The binder covers a mostly helical surface of a bacterial Toprim domain protein, where nonpolar and aromatic side chains lie among charged ones. Every complex described here is a computed model, and every binding outcome is a prediction rather than a measurement.

Target sequence: MIHSDMAMPNNLKIDEEKYKSILKYIKLNVTDKYDFPQEIVQIDGITIATLGNFSASTGKPKSKKTFNVSAIVASALSGKEVLKYKANLPACKNKILYIDTEQSKCHCHKVLHRILSLAGLPTDQENDRIEFFVLREYTPDQRRDIIRWALHEENNIGLVVIDGIRDLIHDINSPSESLDIINELMRWSSYYELHIHTVLHLNKGDDNTRGHVGSELNNKAETVLQISKNMENGNISEVRAMHIRDKEFTPFAFEIGKDSLPHLVNDYQFKINKRDKLTSYVDMTEQQHRSALEITFQNGPVVGYQALLDALKKGYDSIGYARGRNTLVNLCKFLLQHEAILKDGRGYSFNEKFSI

Starting minibinder, 85 residues: MRRLSRAERRRQQKQEEMSAYFDEEIDEFIAAMEEIIETGDKDAARALIEQMMRLLLSPDARYFSNSQLDMVYEILKILKELLRS

Backbone model:
């Protein structure tokens, strides 16, 4: 016999109460008092990491990302400046959880040894402020489960390193898996009130393998560092902000010494040319397009298709996007399709209310 | 629209099967949270957090939707803040 209560969905009542209760607690009130997020890592006085947030290091193979991350971790362990990193963890959150998802125990042991050496700590004694887990032999789902368990077991973690994030998903080309893992970093960092620094390894010949995960990192992370190899001296690696919420820090470089440790290269001469990776107009932000189009149409509407291409050339050159006619033709089609440019007969005008 | 892989289809089907169960669990968590807020019972708050964490740490947690996880973590954050007061 089916009870009449089963004919009425209980979730209608629960949904109403769920929204009422949750809305009360998620509402921001101007009279609420909040502490600012604890700042735990700085470069030249510029904050790159706070508790409750996440950040990333990205770069191609052999750019020495793990050496860069070792410097961050060593600074957090010692409280001393390592390379350009000055990291301080609160006493109540002074532990570091280091997760390696790919490498053998032998290689990871070298990484832990490097971290301790950089920190000026004994390399022949265990250190109770860092826990290093090697997850190479597990599946992506098992790796995430182990991380969840480790975060639950410890309540004094201030910094988590995940090297690398690609091994936490099954298909790097899946938009849904990419969104899921980034959302999990957000939930973990927020709930446990810690900072997660993850590593995104790029494929050697394809910058697009940054892919959906890389795009989500750029959109959601507090800071994304780019580590790149100097093309003229492969022992030198350059560090710069690819994305940072606040002021950008001055880029720096490091080299691997004979002691197998990273050392700051003083007075390093960076090339003056912009390191803008605008390889396609589809990757430009709306503000970049707006800046170019304001110059394109600075004298008002343009009459004639060739005149439009000439104006687009001028406008996009001004933001560093110098391209030939074939690209400008496709750019023009792209702008018309998104209604950033409006056509009326032979006339073309700027739609300042466009959205891309 | 991109075609789903075989693994993605299997995962999506399992998520759909588990969806009603997770919605029921979340509704029970909200009801328990509301009683705890009204009473200020910190022992009950700790117990509810542990119950919710057991679900999040279970293998089935991979089948939560993002919206379901957002709700679970909002409840957890509210309970944690109550424990600090």
């Amino acid at each position: 016999m089916i009870h009449s209560d089963m004919a009425m969905p209980n979730n209608l009542k629960i949904d109403e109460e769920k929204y009422k209760s949750i809305l009360k607690y998620i509402k921001l009130n101007v009279t609420d008092k909040y502490d600012f997020p604890q700042e735990i890592v700085q470069i030249d006085g510029i904050t790159i990491a706070t508790l409750g947030n996440f950040s990333a290091s990205t770069g191609k193979p052999k750019s020495k990302k793990t050496f860069n991350v070792s410097a961050i971790v060593a600074s957090a362990l010692s409280g001393k400046e390592v390379l350009k990193y000055k990291a301080n963890l609160p006493a109540c959150k002074n532990k570091i959880l280091y997760i390696d998802t790919e490498q053998s125990k032998c290689h990871c042991h070298k990484v832990l040894h490097r971290i301790l050496s950089l920190a000026g700590l004994p390399t022949d004694q265990e250190n109770d402020r860092i826990e290093f887990f090697v997850l190479r032999e597990y599946t992506p789902d098992q790796r995430r489960d182990i991380i969840r368990w480790a975060l639950h077991e410890e309540n004094n973690i201030g910094l988590v390193v995940i090297d690398g994030i690609r091994d936490l998903i099954h298909d790097i080309n899946s938009p849904s898996e990419s969104l899921d893992i980034i959302n999990e970093l957000m939930r973990w960092s927020s709930y446990y009130e810690l900072h997660i620094h993850t590593v995104l390894h790029l494929n050697k010949g394809d910058d697009n393998t940054r892919g959906h995960v890389g795009s989500e990192l750029n959109n959601k992370a507090e800071t994304v560092l780019q580590i790149s190899k100097n093309m003229e001296n492969g022992n030198i690696s350059e560090v710069r902000a690819m994305h940072i919420r606040d002021k950008e820090f001055t880029p720096f470089a490091f080299e691997i010494g004979k002691d197998s440790l990273p050392h700051l290269v003083n007075d390093y001469q960076f090339k003056i040319n912009k390191r803008d990776k605008l390889t396609s107009y589809v990757d430009m932000t709306e503000q970049q397009h707006r800046s170019a189009l304001e110059i394109t149409f600075q004298n008002g509407p343009v009459v004639g298709y060739q005149a439009l291409l000439d104006a687009l050339k001028k406008g996009y050159d001004s933001i560093g996007y110098a391209r030939g006619r074939n690209t400008l033709v496709n750019l023009c089609k792209f702008l018309l399709q998104h209604e950033a440019i409006l056509k009326d007969g032979r006339g073309y005008s700027f739609n300042e209310k466009f959205s891309i | 629209m991109r075609r789903l892989s075989r693994a993605e289809r299997r995962r999506q089907q399992k998520q759909e099967e588990m969806s009603a169960y997770f919605d029921e669990e979340i509704d029970e968590f909200i009801a328990a949270m509301e009683e705890i807020i009204e009473t200020g019972d910190k022992d009950a708050a700790r117990a509810l957090i542990e119950q919710m964490m057991r679900l999040l740490l279970s293998p089935d947690a991979r089948y939560f939707s993002n919206s379901q996880l957002d709700m679970v973590y909002e409840i957890l954050k509210i309970l944690k803040e109550l424990l600090r007061s």

Each variant is compared with the template, the best design so far.

## Position 71

True or false: M71->I, in binder helix 4, would outperform the template.

Prediction: False, the two roughly tie, and the template stays.

Methionine rests against target K18 and I22, while isoleucine keeps K18 and trades I22 for Y19. Either nonpolar side chain seems acceptable.

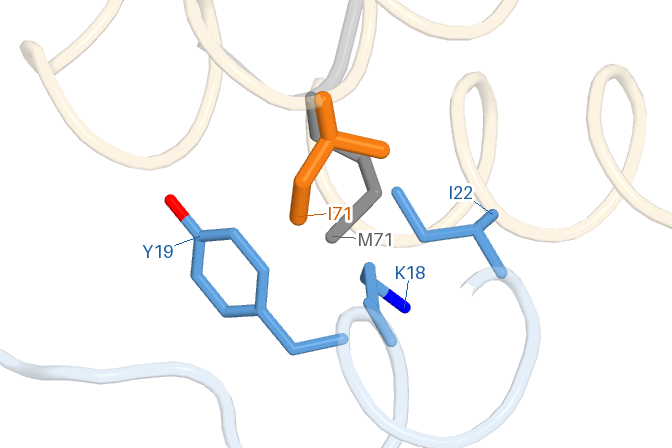
M71->I beside target K18, Y19 and I22, with the old side chain gray, the new one orange and target residues blue. Each close-up shows one of several predicted models, with close polar atoms joined by dashes; the text follows the consensus of the predictions, so the two can differ.

## Position 66

Should we expect N66->I, in helix 4, to leave binding intact or change it?

Prediction: Change it, for the worse, so N66 stays.

Asparagine hydrogen-bonds to target D180, N183 and R187, whereas isoleucine only leans on target L179. A nonpolar contact apparently cannot replace that polar network.

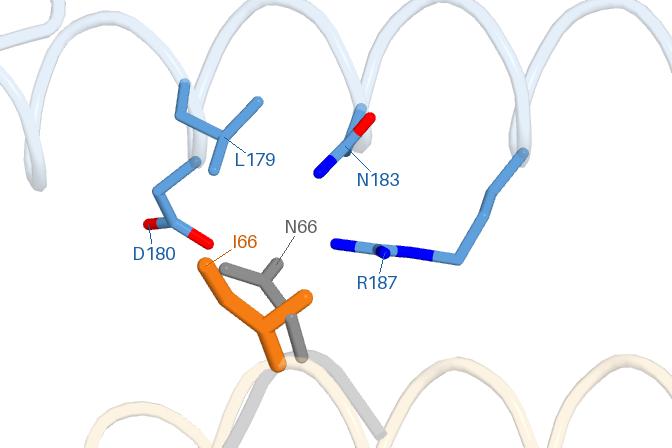
N66->I with target L179, D180, N183 and R187.

## Position 27

Does D27->S, in helix 1, make a weaker or stronger partner?

Prediction: Apparently neither, and the template is unchanged.

The salt bridge to target K18 disappears, and serine only grazes target I14. That bridge seems to contribute little.

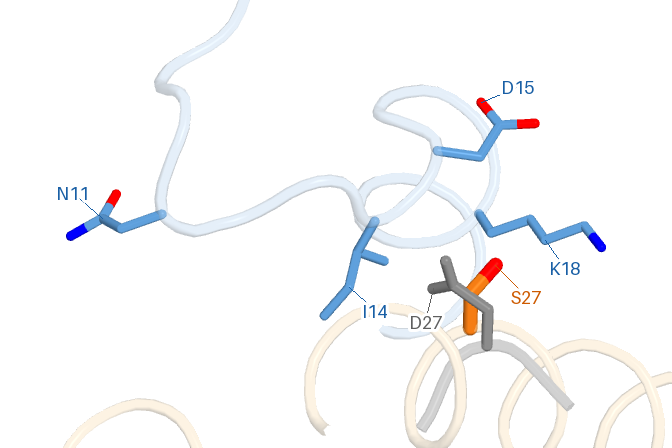
D27->S with target N11, I14, D15 and K18.

## Positions 37, 57 and 78

True or false: I37->M, L57->A and I78->V, in helices 1, 2 and 4, would together beat the template.

Prediction: False, the variant underperforms and is set aside.

Position 37 still meets target Y25. Alanine 57 keeps target H152 but exchanges R148 for W149, and valine 78 keeps target Y25 but loses I22. The smaller side chains may fill the interface less well, though no edit is tested alone.

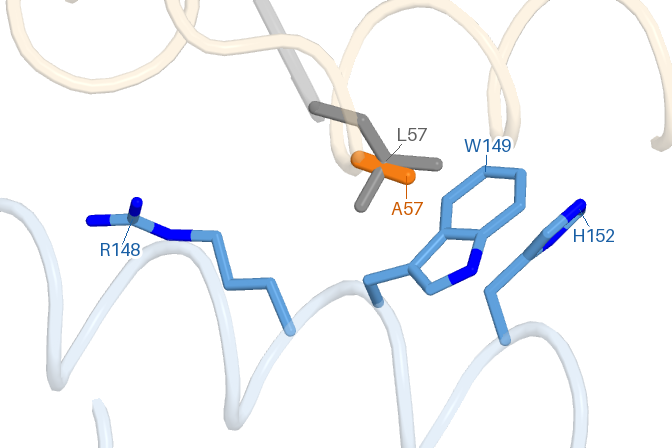
L57->A with target R148, W149 and H152.

## Position 70

Will D70->E, in helix 4, preserve binding or alter it?

Prediction: Alter it, much for the worse, so D70 stays.

Aspartate forms a salt bridge with target R187. Glutamate instead hydrogen-bonds to target Y19, the binder shifts, and its N66 loses a hydrogen bond to target D180. Since the charge is unchanged, the extra length is the likely problem.

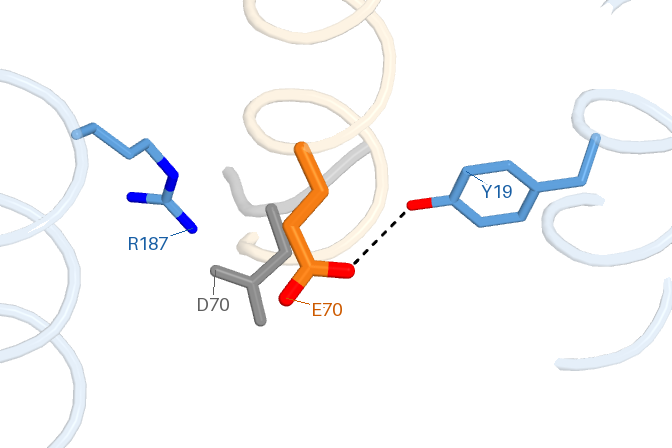
D70->E with target Y19 and R187.

## Positions 66, 70 and 78

Is a variant with N66->D, D70->K and I78->R, all in helix 4, a weaker or stronger partner?

Prediction: Far weaker, it appears, and it is dropped.

The binder cannot be placed reliably, so there are no new contacts to read. Plausibly, lysine repels target R187, aspartate repels target D180, and arginine suits target I22 and Y25 poorly, but these effects cannot be separated.

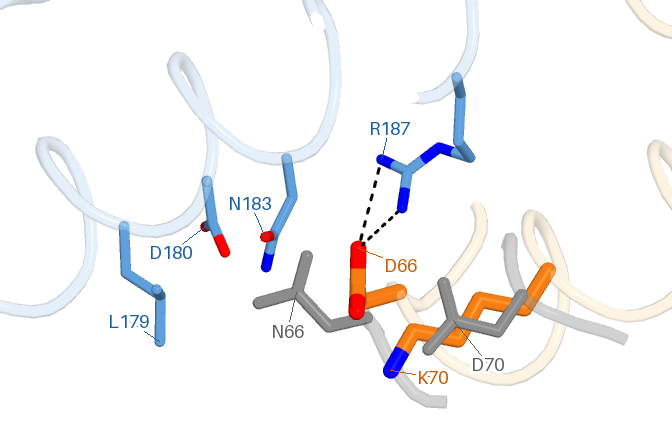
N66->D and D70->K with target L179, D180, N183 and R187.

## Position 7

True or false: A7->Y, in helix 1, would outperform the template.

Prediction: True, and this variant becomes the template.

Alanine has no lasting contact. Tyrosine hydrogen-bonds to target D141 and lies against H170 and E177, so its ring and hydroxyl probably help by reaching unused surface. Binder R11 also gains a salt bridge to target D180, while binder D27 loses its bridge to target K18.

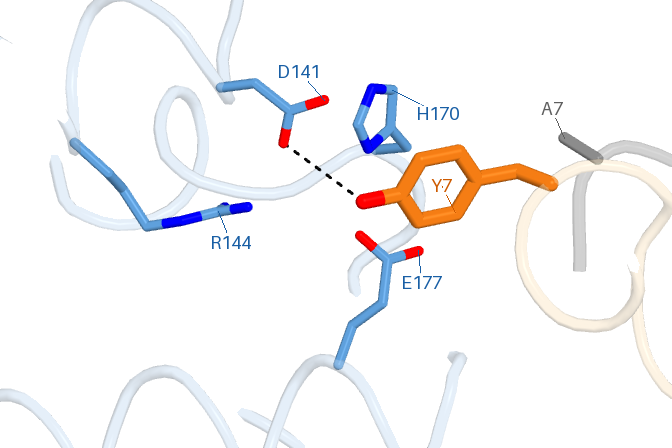
A7->Y with target D141, R144, H170 and E177.

## Positions 73, 74 and 77

Should we expect Y73->A, E74->D and K77->L, in helix 4, to leave binding intact or change it?

Prediction: Change it, greatly for the worse, so the template stands.

In the template, Y73 lies against target R187 and Y191, E74 brushes target I26, and K77 hydrogen-bonds to target S190. The variant finds no dependable placement. Losing the ring and the hydrogen bond could explain this, though no single edit can be blamed.

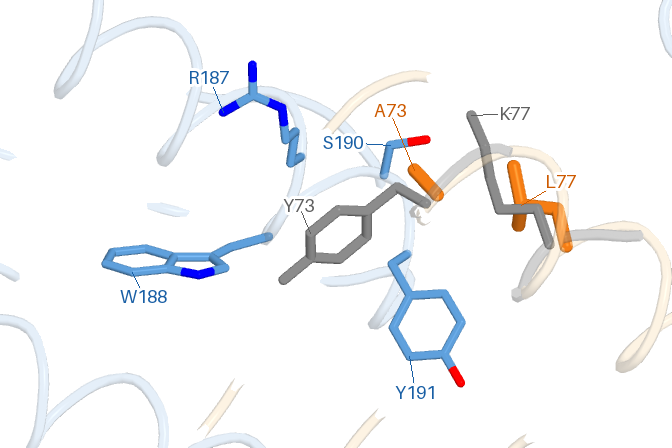
Y73->A and K77->L, laid onto the template's pose, with target R187, W188, S190 and Y191.

## Positions 69, 74 and 78

Do L69->A, E74->M and I78->M, in helix 4, make a weaker or stronger partner?

Prediction: Stronger, it appears, and all three edits join the template.

Where glutamate only skims target I26, methionine 74 settles against I22, Y25 and I26. Methionine 78 keeps target I22 and Y25 and adds S21, while position 69 still touches target R187. The binder shifts, and its E34 gains hydrogen bonds to the target backbone at K20 and S21. Better coverage of a nonpolar patch is a likely reason, but the credit belongs to the set.

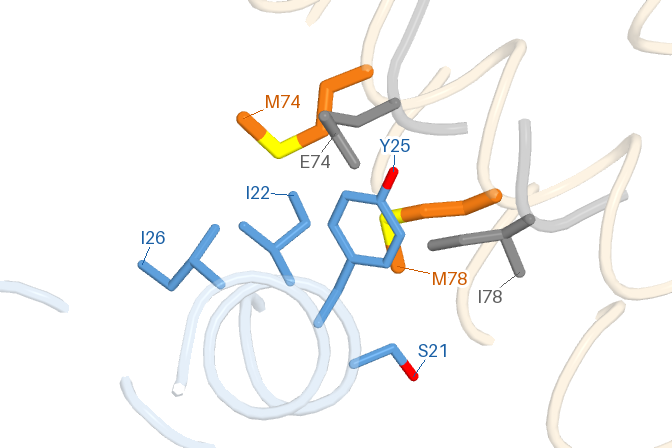
I78->M and E74->M with target S21, I22, Y25 and I26.

## Positions 2, 7 and 80

True or false: R2->S in the opening loop, Y7->R in helix 1 and K80->L in helix 4 would beat the template.

Prediction: False, the variant falls far short and is discarded.

Serine gives up arginine's salt bridge to target D171 and its contacts with S174 and P175. Arginine 7 pairs with target E177 but loses the hydrogen bond to D141. Leucine still touches target Y191 but cannot hydrogen-bond to its backbone. Together, the losses seem to outweigh the new charge pair.

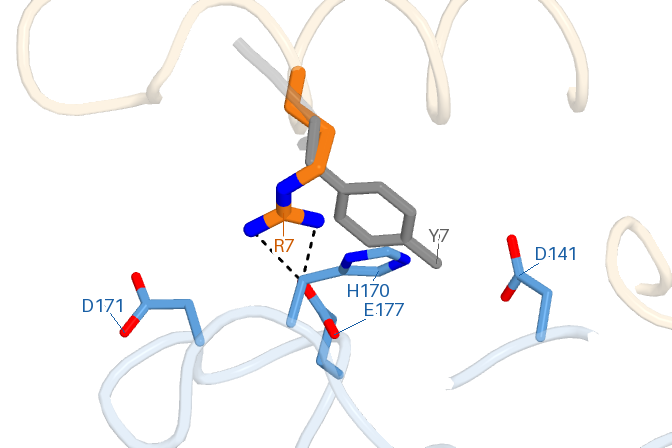
Y7->R with target D141, H170, D171 and E177.

## Positions 2, 7 and 27

Will R2->S and Y7->R, now with D27->A, preserve binding or alter it?

Prediction: Alter it, for the worse, and the template holds.

Positions 2 and 7 change contacts as before, while alanine 27 touches target N11 instead of bridging to K18. Removing that bridge was tolerated in an earlier template, so suspicion falls on the two shared edits.

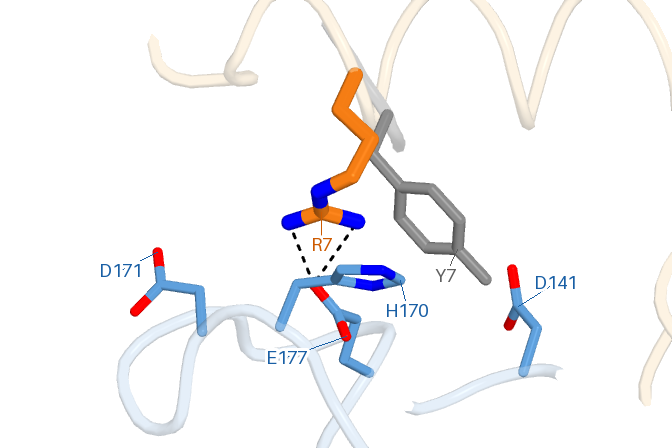
Y7->R in this variant, with target D141, H170, D171 and E177.

## Positions 30, 76 and 81

Do I30->K in helix 1, with L76->V and E81->W in helix 4, make a weaker or stronger partner?

Prediction: Much weaker, it appears, so none is kept.

Isoleucine 30 nestles against target Y19 and I22, whereas lysine finds no stable partner, and the binder shifts. Valine retains target Y191, and tryptophan covers target K24 and Y25 where glutamate hardly reaches Y25. A charge facing nonpolar surface may be the cause, although the bulky tryptophan could also move the binder.

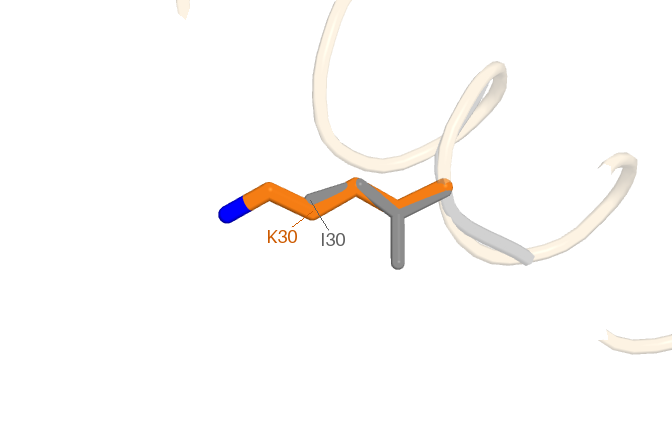
I30->K, with the old binder laid onto the new pose and no target residue close enough to draw.

## Position 70 revisited

True or false: D70->E would improve on the current template.

Prediction: False, it underperforms, and D70 stays.

This time glutamate keeps the salt bridge to target R187, but binder N66 loses its hydrogen bond to target D180 and its backbone hydrogen bond with R187. In both templates, the longer side chain seems to disturb the neighboring network.

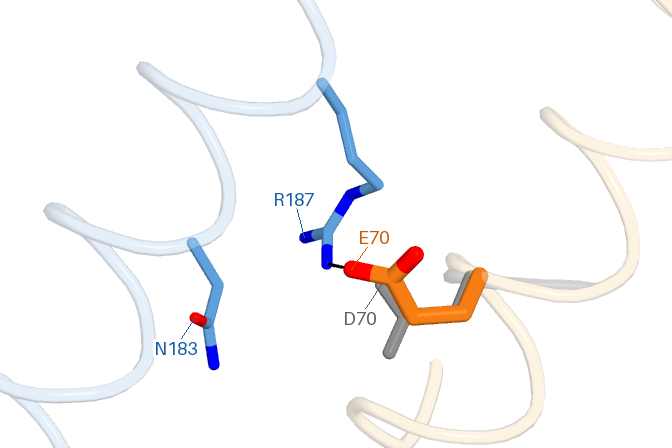
D70->E with target N183 and R187.

## What this target wants

The best design carries A7->Y, L69->A, E74->M and I78->M. It is predicted to bind far better than the start, with a confidently modelled interface.

Final sequence: MRRLSRYERRRQQKQEEMSAYFDEEIDEFIAAMEEIIETGDKDAARALIEQMMRLLLSPDARYFSNSQADMVYMILKMLKELLRS

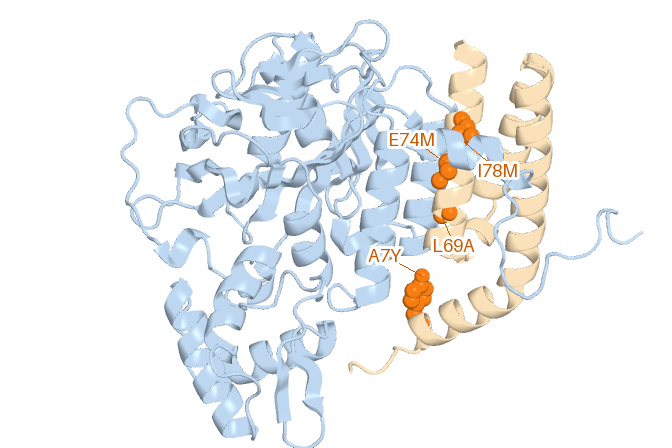
The final complex, with the target pale blue, the binder pale orange and side chains that differ from the start as orange spheres.

The predictions favor nonpolar side chains at binder positions 30, 74 and 78, facing the target patch around I22 and Y25. Near target R187, they favor short polar residues, N66 and D70, with the binder's Y73 ring against target Y191. Tyrosine at binder position 7 extends the interface to target D141, H170 and E177. Binder R2, L57, K77 and K80 also look worth keeping, though their support, like that for positions 30, 73, 74 and 78, comes from combined edits.

Binder position 27 tolerates serine, and 71 tolerates isoleucine. The predictions argue against lengthening D70 or making position 66 nonpolar and, less directly, against removing the ring at 73 or placing positive charge at 30 or 78.